Student: The target is a bacterial response regulator transcription factor.

Target sequence: MSEKKKILIIDDDKDYGEALRIVLESNGFAVDHVLNVDDGRKNVEQNRPDLIILDVMMDKHTDGFDFCYDLKHDEKCHKIPILMVTAVTEKTGFKFSPETDGEYLQADDYVAKPIPVAELLSRVNKLIA

Starting minibinder: QIKVEKIKNLEDLLEFLREYKDSNEEIAKLAKKYKFDEKLIKEFAEYIEKNIGKFSKSELKIYAKVLFVMALAGDRQDLAELADRLFEIARNR

Predicted complex (target, then binder):
């Protein structure tokens, strides 16, 4: 039997992260959920996930971007794919685009909340493969 | 005391959630079993919409979690949008 792929969710919203965990575990993934980037770093070092789902923290609005940047520039971790989840909307005056933000933002894929449910698992499977 | 297999209506669903809100296994079973039960889903969503202003922070989080899991199980973007609204309200309350 194949070993389960490991997903680390980094999201300060405990209930949102647990909803993602329920769905991903139901689809055969081993899932850890941590509430901040510091615990995320510890988890990466101790358990090396096959994929990181990373929320951009709105109240600490640079932590997610800084974490992604740091991992992608770490010799040991830079190959771990990162799916960034953001709540940035047109109402906040910021439209998130890989084409215009990609040089500064190093994540492997980006989705805005509410997550496009039809695409979530296919995006995860594409990245984690 | 109500089992996931015995949910027939909104009242049963709400009773189930009071008992099993912290059980990832039971919530996954709920979503899988009822993902195409249009009548139950509609009743739940309408109940939420009607009462959204009266819910406690805890109720908002529970219902948002269940809606999101159901949205993913049934490929229902409308439920994901409602869940996101509940998560937002809970963060601000």
């Amino acid at each position: 039997m194949s070993e389960k792929k490991k997903i680390l969710i980094i999201d300060d919203d405990k209930d949102y992260g647990e909803a993602l965990r329920i769905v991903l575990e139901s689809n055969g993934f081993a899932v850890d959920h941590v509430l901040n980037v510091d615990d995320g770093r510890k988890n990466v070092e101790q358990n090396r996930p096959d994929l990181i789902i990373l929320d951009v923290m709105m109240d600490k609005h640079t932590d997610g971007f800084d974490f992604c940047y740091d991992l992608k520039h770490d010799e040991k971790c830079h190959k771990i794919p990162i799916l960034m989840v953001t709540a940035v909307t047109e109402k906040t005056g910021f439209k998130f685009s890989p084409e215009t933000d990609g040089e500064y933002l190093q994540a492997d894929d980006y989705v805005a909340k509410p997550i496009p449910v039809a695409e979530l698992l296919s995006r995860v499977n594409k990245l984690i493969a | 005391q109500i089992k996931v297999e015995k949910i027939k209506n909104l009242e049963d669903l709400l009773e189930f959630l009071r008992e099993y809100k912290d059980s990832n296994e039971e919530i996954a079973k709920l979503a899988k079993k009822y993902k195409f039960d249009e009548k139950l889903i509609k009743e739940f969503a309408e109940y939420i919409e009607k009462n959204i202003g009266k819910f406690s922070k805890s109720e908002l989080k529970i219902y948002a979690k269940v809606l999101f899991v159901m949205a993913l199980a049934g490929d229902r973007q409308d439920l994901a949008e409602l869940a996101d609204r509940l998560f937002e309200i809970a963060r601000n309350r």

All structures here are predicted, and every binding outcome is computed from them rather than measured.

In the first round, what does the binder mutation L72M do?

Tutor: Computed binding goes up sharply. Position 72 is on the binder's helix 4, where leucine lies against the target's V23, V117 and L120. Methionine touches the same hydrophobic residues, so the gain may come from a longer, more flexible side chain fitting among them better. L72M is carried forward into the working design, the best so far and the basis for each new comparison.

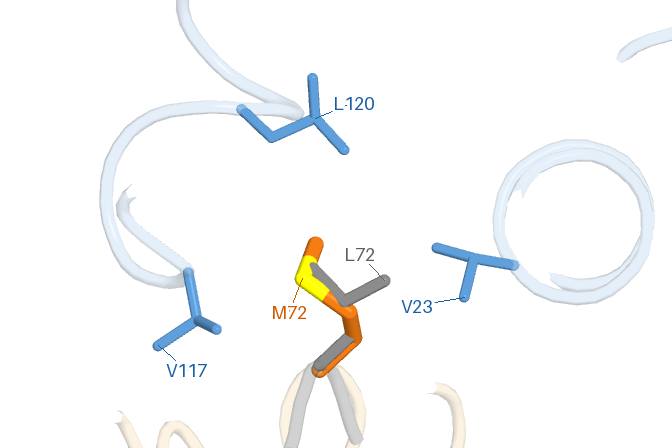
L72M beside the target's V23, V117 and L120, with the old side chain in gray, the new one in orange and target residues in blue. The close-ups each come from a single predicted structure, whose polar contacts are dashed; only those that persist from model to model count as bonds in the text.

Student: What about F68I, one turn back along that helix?

Tutor: It is predicted to be strongly deleterious. The binder's F68 rests against Y16, A19, L20 and V23 on a target helix, and with isoleucine there is no reliable model of the complex. A shorter, branched side chain probably cannot cover the surface that the ring does. F68 stays.

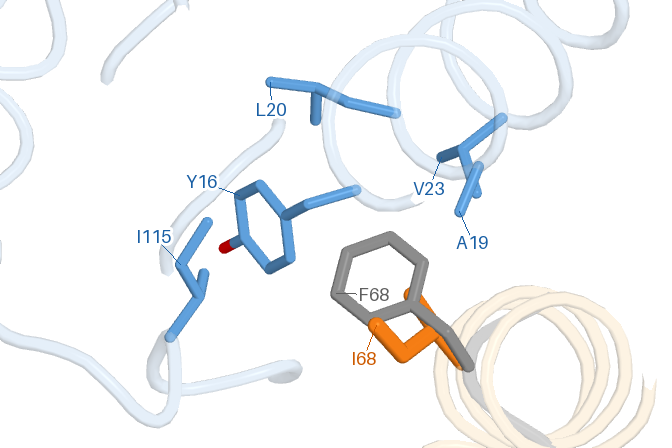
F68I laid onto the earlier design's pose, with the target's Y16, A19, L20, V23 and I115.

Student: How does I27M, on the binder's helix 2, fare?

Tutor: Computed binding goes down. Both isoleucine and methionine touch the target's I22, so the contacts do not explain the loss. The working design keeps I27.

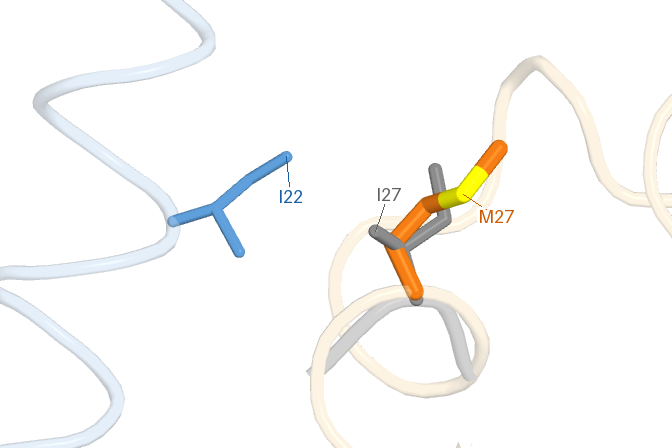
I27M next to the target's I22.

Student: And if the binder takes F68Y?

Tutor: Computed binding falls steeply. Tyrosine retains the ring that meets the target's Y16, A19, L20 and V23, yet the binder can no longer be placed with confidence. The added hydroxyl may be too bulky or too polar for this largely hydrophobic spot, and the mutation is dropped.

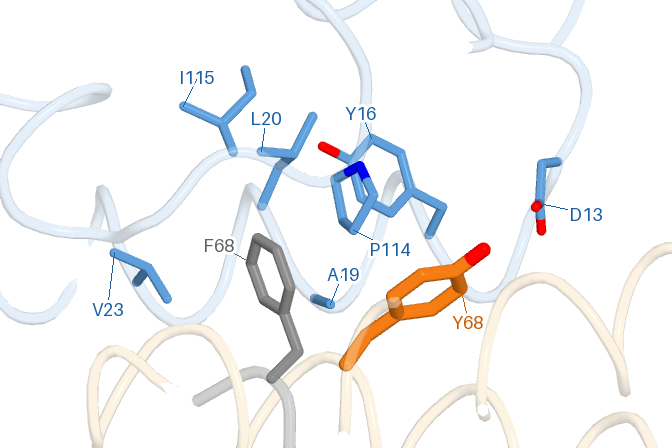
F68Y among target residues including Y16, A19, L20 and V23.

Student: The next round puts F87R on the binder's helix 5. What happens?

Tutor: This mutation is predicted to be highly deleterious. F87 lies against the target's D15 and Y16. Arginine still touches Y16 and forms a salt bridge with the target's D13, but it loses D15 and brings a positive charge near the target's K113.

Elsewhere, the binder's R91 loses its own salt bridge with D13, while the binder's N24 gains a hydrogen bond to the target's E18 and its V69 gains contact with the target's A19. The new salt bridge seems merely to replace an old one, at the cost of aromatic packing. F87 is retained.

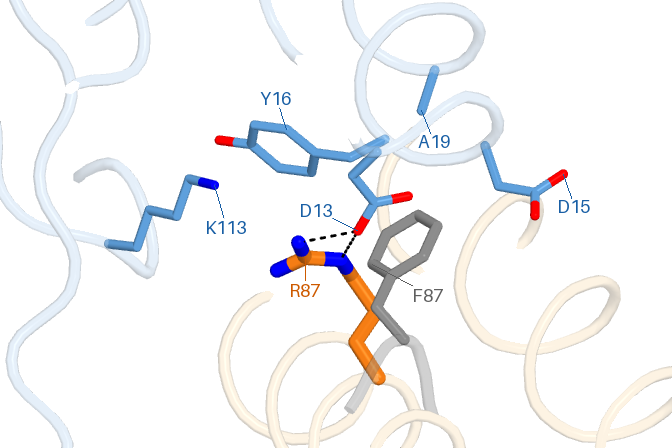
F87R with the target's D13, D15, Y16, A19 and K113.

Student: Back at binder position 68, what does F68M give?

Tutor: A large drop in computed binding. Phenylalanine's contacts along the target helix give way to an uncertain pose. Methionine is hydrophobic and flexible, but that does not appear to be enough. Taken with isoleucine and tyrosine, it suggests that this site prefers a flat ring with no polar group, so F68 remains.

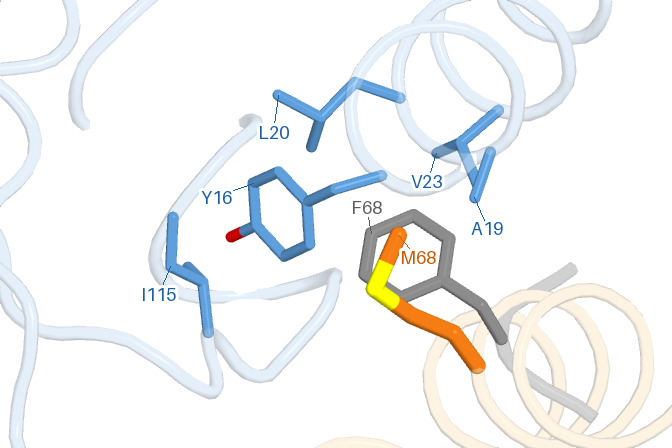
F68M beside the target's Y16, A19, L20, V23 and I115.

Student: What is the prediction for F87L in the binder?

Tutor: Computed binding goes down a long way. The leucine variant has no dependable pose to compare with the ring's contacts at the target's D15 and Y16. Since both a charged and a nonpolar replacement do poorly, the ring's size and shape probably matter. The working design keeps F87.

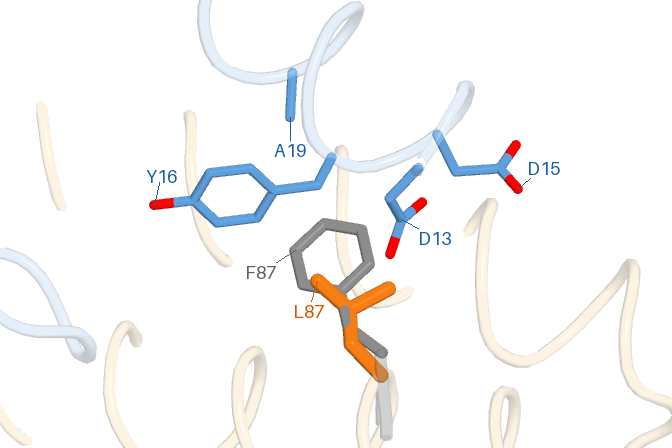
F87L overlaid on the earlier design's pose, with the target's D13, D15, Y16 and A19.

Student: How about K65L, on the binder's helix 4?

Tutor: It is predicted to be very deleterious. K65 leans on the target's A19 and I22, presumably through the hydrocarbon part of its side chain. Leucine might seem suited to those neighbours, but it leaves the complex without a trustworthy model. Lysine's reach, or its ability to end in solvent with a charge, may count here. K65 stays.

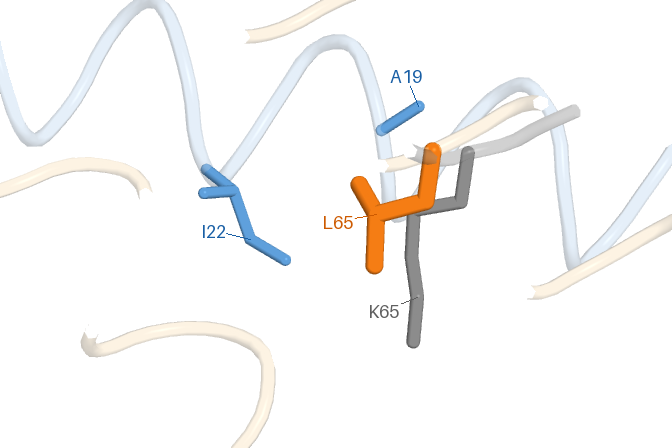
K65L near the target's A19 and I22.

Student: And D84I, on the binder's helix 5?

Tutor: Computed binding drops heavily. D84 touches P114 in a target loop, and with isoleucine the binder's placement becomes uncertain. That contact alone does not explain why aspartate is preferred, though a branched, nonpolar side chain may fit poorly there. The mutation is set aside.

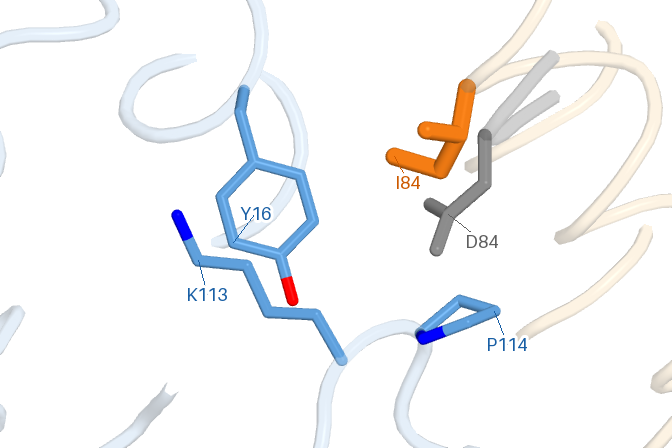
D84I with the target's Y16, K113 and P114.

Student: What comes of K61F, on the binder's helix 4?

Tutor: The mutation is predicted to be strongly deleterious. K61 lies against the target's D15 and forms a salt bridge with it. Phenylalanine cannot pair with that negative charge, which is a plausible reason why no convincing pose emerges. K61 is kept.

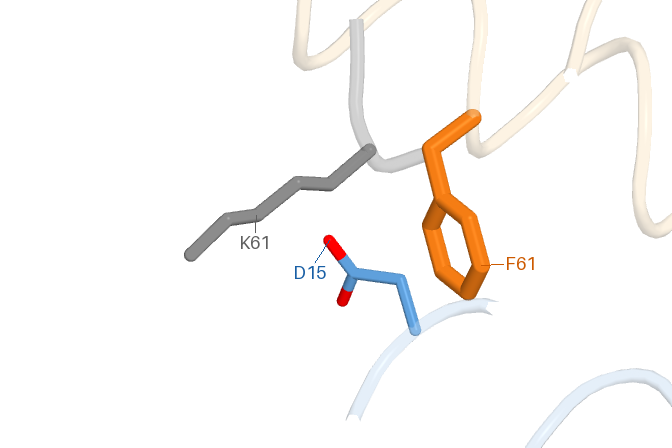
K61F beside the target's D15.

Student: This round makes Q77E on the binder's helix 5. How does it do?

Tutor: Computed binding goes down sharply. Q77 touches the target's V117 and hydrogen-bonds to its backbone, whereas the glutamate variant has no reliable pose. Glutamate is nearly the same shape, but it carries a charge and lacks the amide's hydrogen-bond donor. Either difference could make it a poor partner for this stretch of backbone, and Q77 remains.

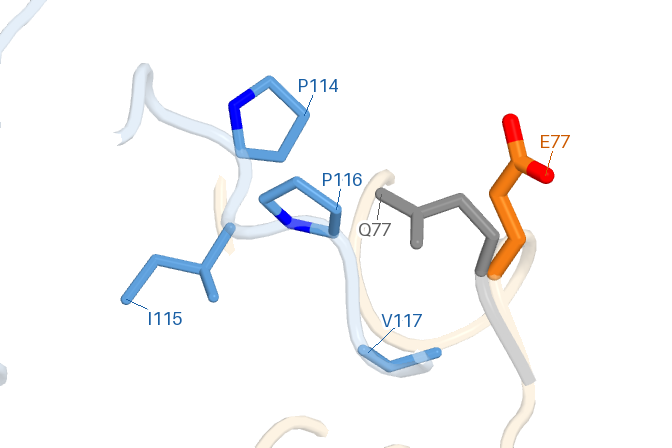
Q77E laid onto the earlier design's pose, with the target's P114, I115, P116 and V117.

Student: What does M72F do on the binder's helix 4?

Tutor: It is predicted to be beneficial. Phenylalanine preserves methionine's contacts with the target's V23, V117 and L120 and also reaches the target's I115. The broad ring probably fills more of the hydrophobic space between the target's helices and loop. F72 replaces M72 in the working design.

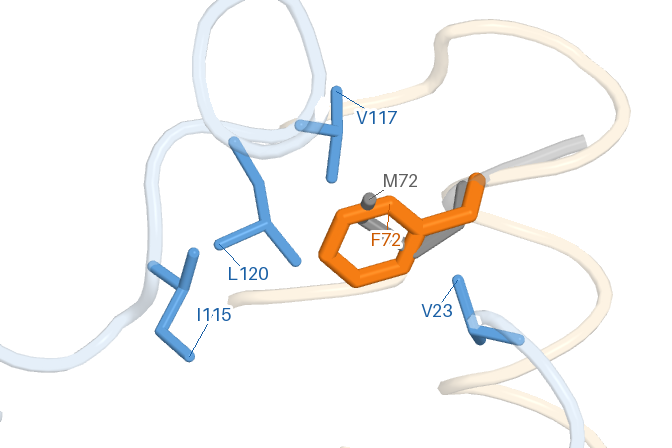
M72F among the target's V23, I115, V117 and L120.

Student: What about K42R, on the binder's helix 3?

Tutor: It is predicted to be neutral. Neither lysine nor arginine makes consistent contact with the target, and the positive charge is conserved. The working design keeps K42.

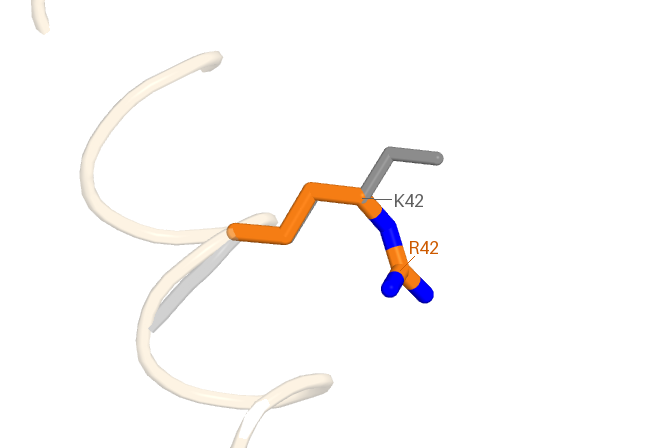
K42R, with no target residue close enough to be drawn.

Student: And Q77W in the binder?

Tutor: Computed binding falls a long way. In the current working design, Q77 hydrogen-bonds to the backbone of the target's I115 and V117 and rests against V117. Tryptophan loses those bonds and lies along the target's P114, I115 and P116 instead.

The binder's N24 gains a hydrogen bond to the target's E18, and its R91 a salt bridge with the target's D12, but these apparently do not compensate. Together with Q77E, this points to a need for a neutral amide that can bond to the loop's backbone. Q77 stays.

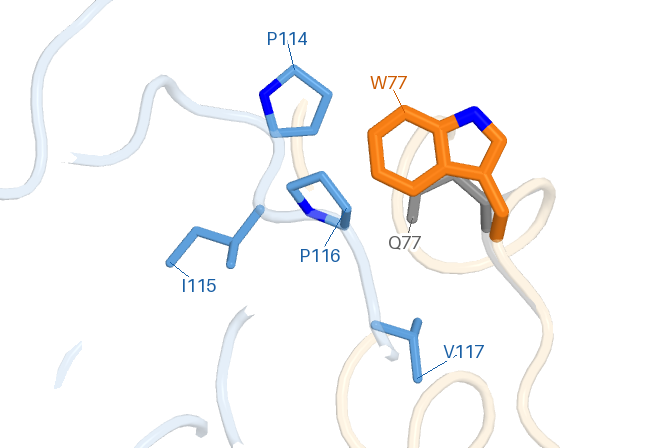
Q77W alongside the target's P114, I115, P116 and V117.

Student: How does K21A, in a binder loop, turn out?

Tutor: Computed binding is about the same. Neither side chain engages the target in a lasting way, which fits the small effect of removing this charge. The mutation is not carried forward.

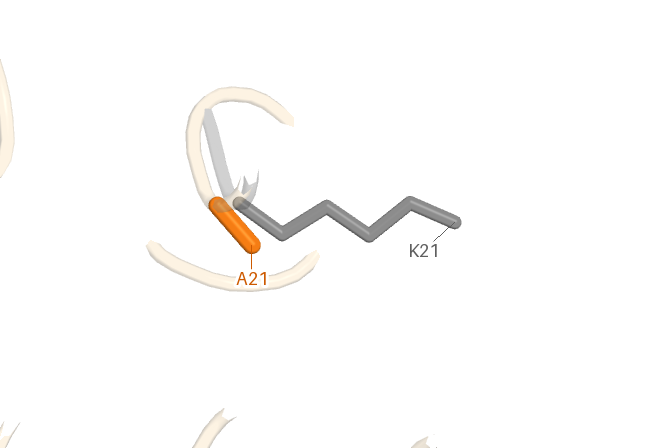
K21A, with no target residue near enough to show.

Student: What happens with I62L, on the binder's helix 4?

Tutor: The mutation is predicted to be neutral. Although this helix supplies much of the interface, neither isoleucine nor leucine at position 62 keeps in touch with the target. I62 is retained.

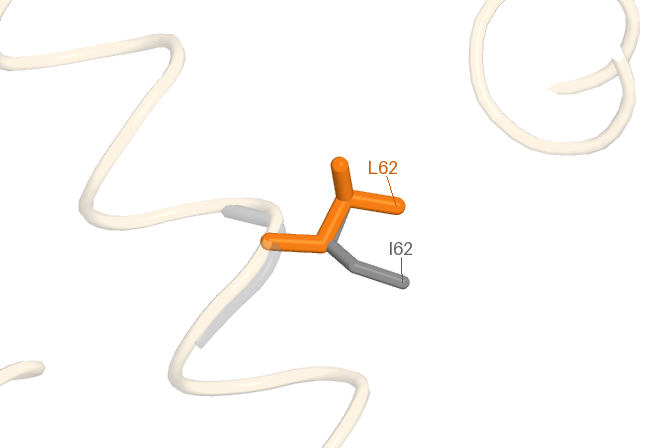
I62L, with no target residue within drawing range.

Student: And L30F, on the binder's helix 2?

Tutor: Computed binding is essentially unchanged. Leucine has no persistent target contact, and the larger ring adds none, so L30 stays.

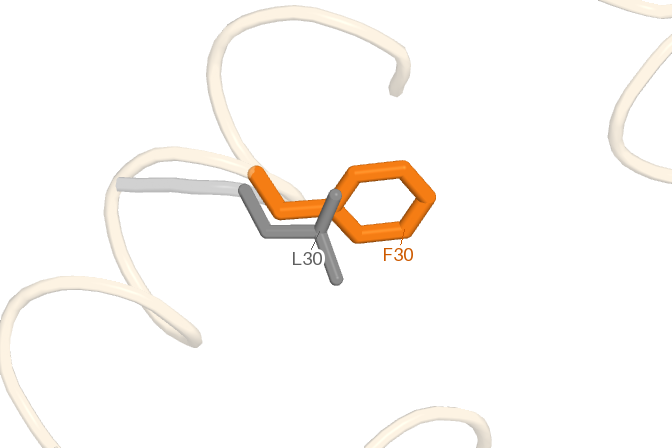
L30F, with no target residue close enough to appear.

Student: Which design is best overall?

Tutor: The one from the M72F round, which differs from the start only by L72F. Its computed binding is far above that of the starting design, and its interface is predicted with confidence.

Final sequence: QIKVEKIKNLEDLLEFLREYKDSNEEIAKLAKKYKFDEKLIKEFAEYIEKNIGKFSKSELKIYAKVLFVMAFAGDRQDLAELADRLFEIARNR

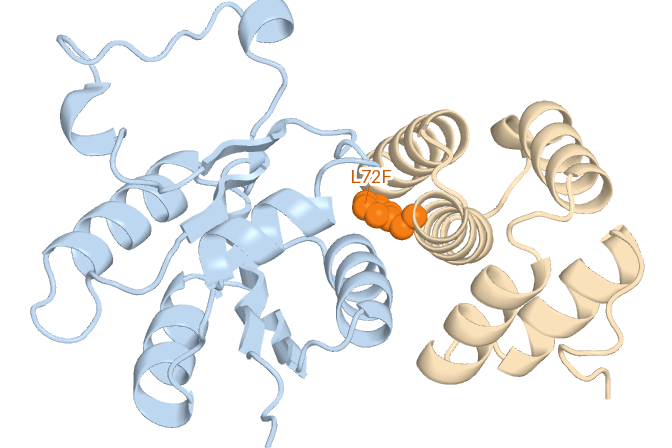
The whole final complex, with the target in pale blue, the binder in pale orange and the L72F side chain as orange spheres.

Student: So what does this target want from a binder?

Tutor: The predictions favor a hydrophobic centre on binder helix 4. F68 covers the target's Y16, A19, L20 and V23, while F72 meets the target's V23, I115, V117 and L120. At position 72, phenylalanine is preferred to methionine, and methionine to leucine. On helix 5, another phenylalanine, F87, is favored against the target's D15 and Y16.

Around these rings, they favor specific polar side chains on the binder: K61 pairing with the target's D15, K65 lying across its A19 and I22, Q77 bonding to the backbone of its I115 and V117, and D84 beside its P114. The binder's R91 also pairs with the target's D13, and the binder's N24, V69 and E81 add packing, though no round tests these positions.

The predictions argue against replacing the rings at 68 and 87, even with tyrosine at 68, and against methionine at 27. They also disfavor trading K61, K65, Q77 or D84 for the hydrophobic residues tried, or making position 77 acidic. The mutations that make no regular target contact, at 21, 30, 42 and 62, leave computed binding about where it is.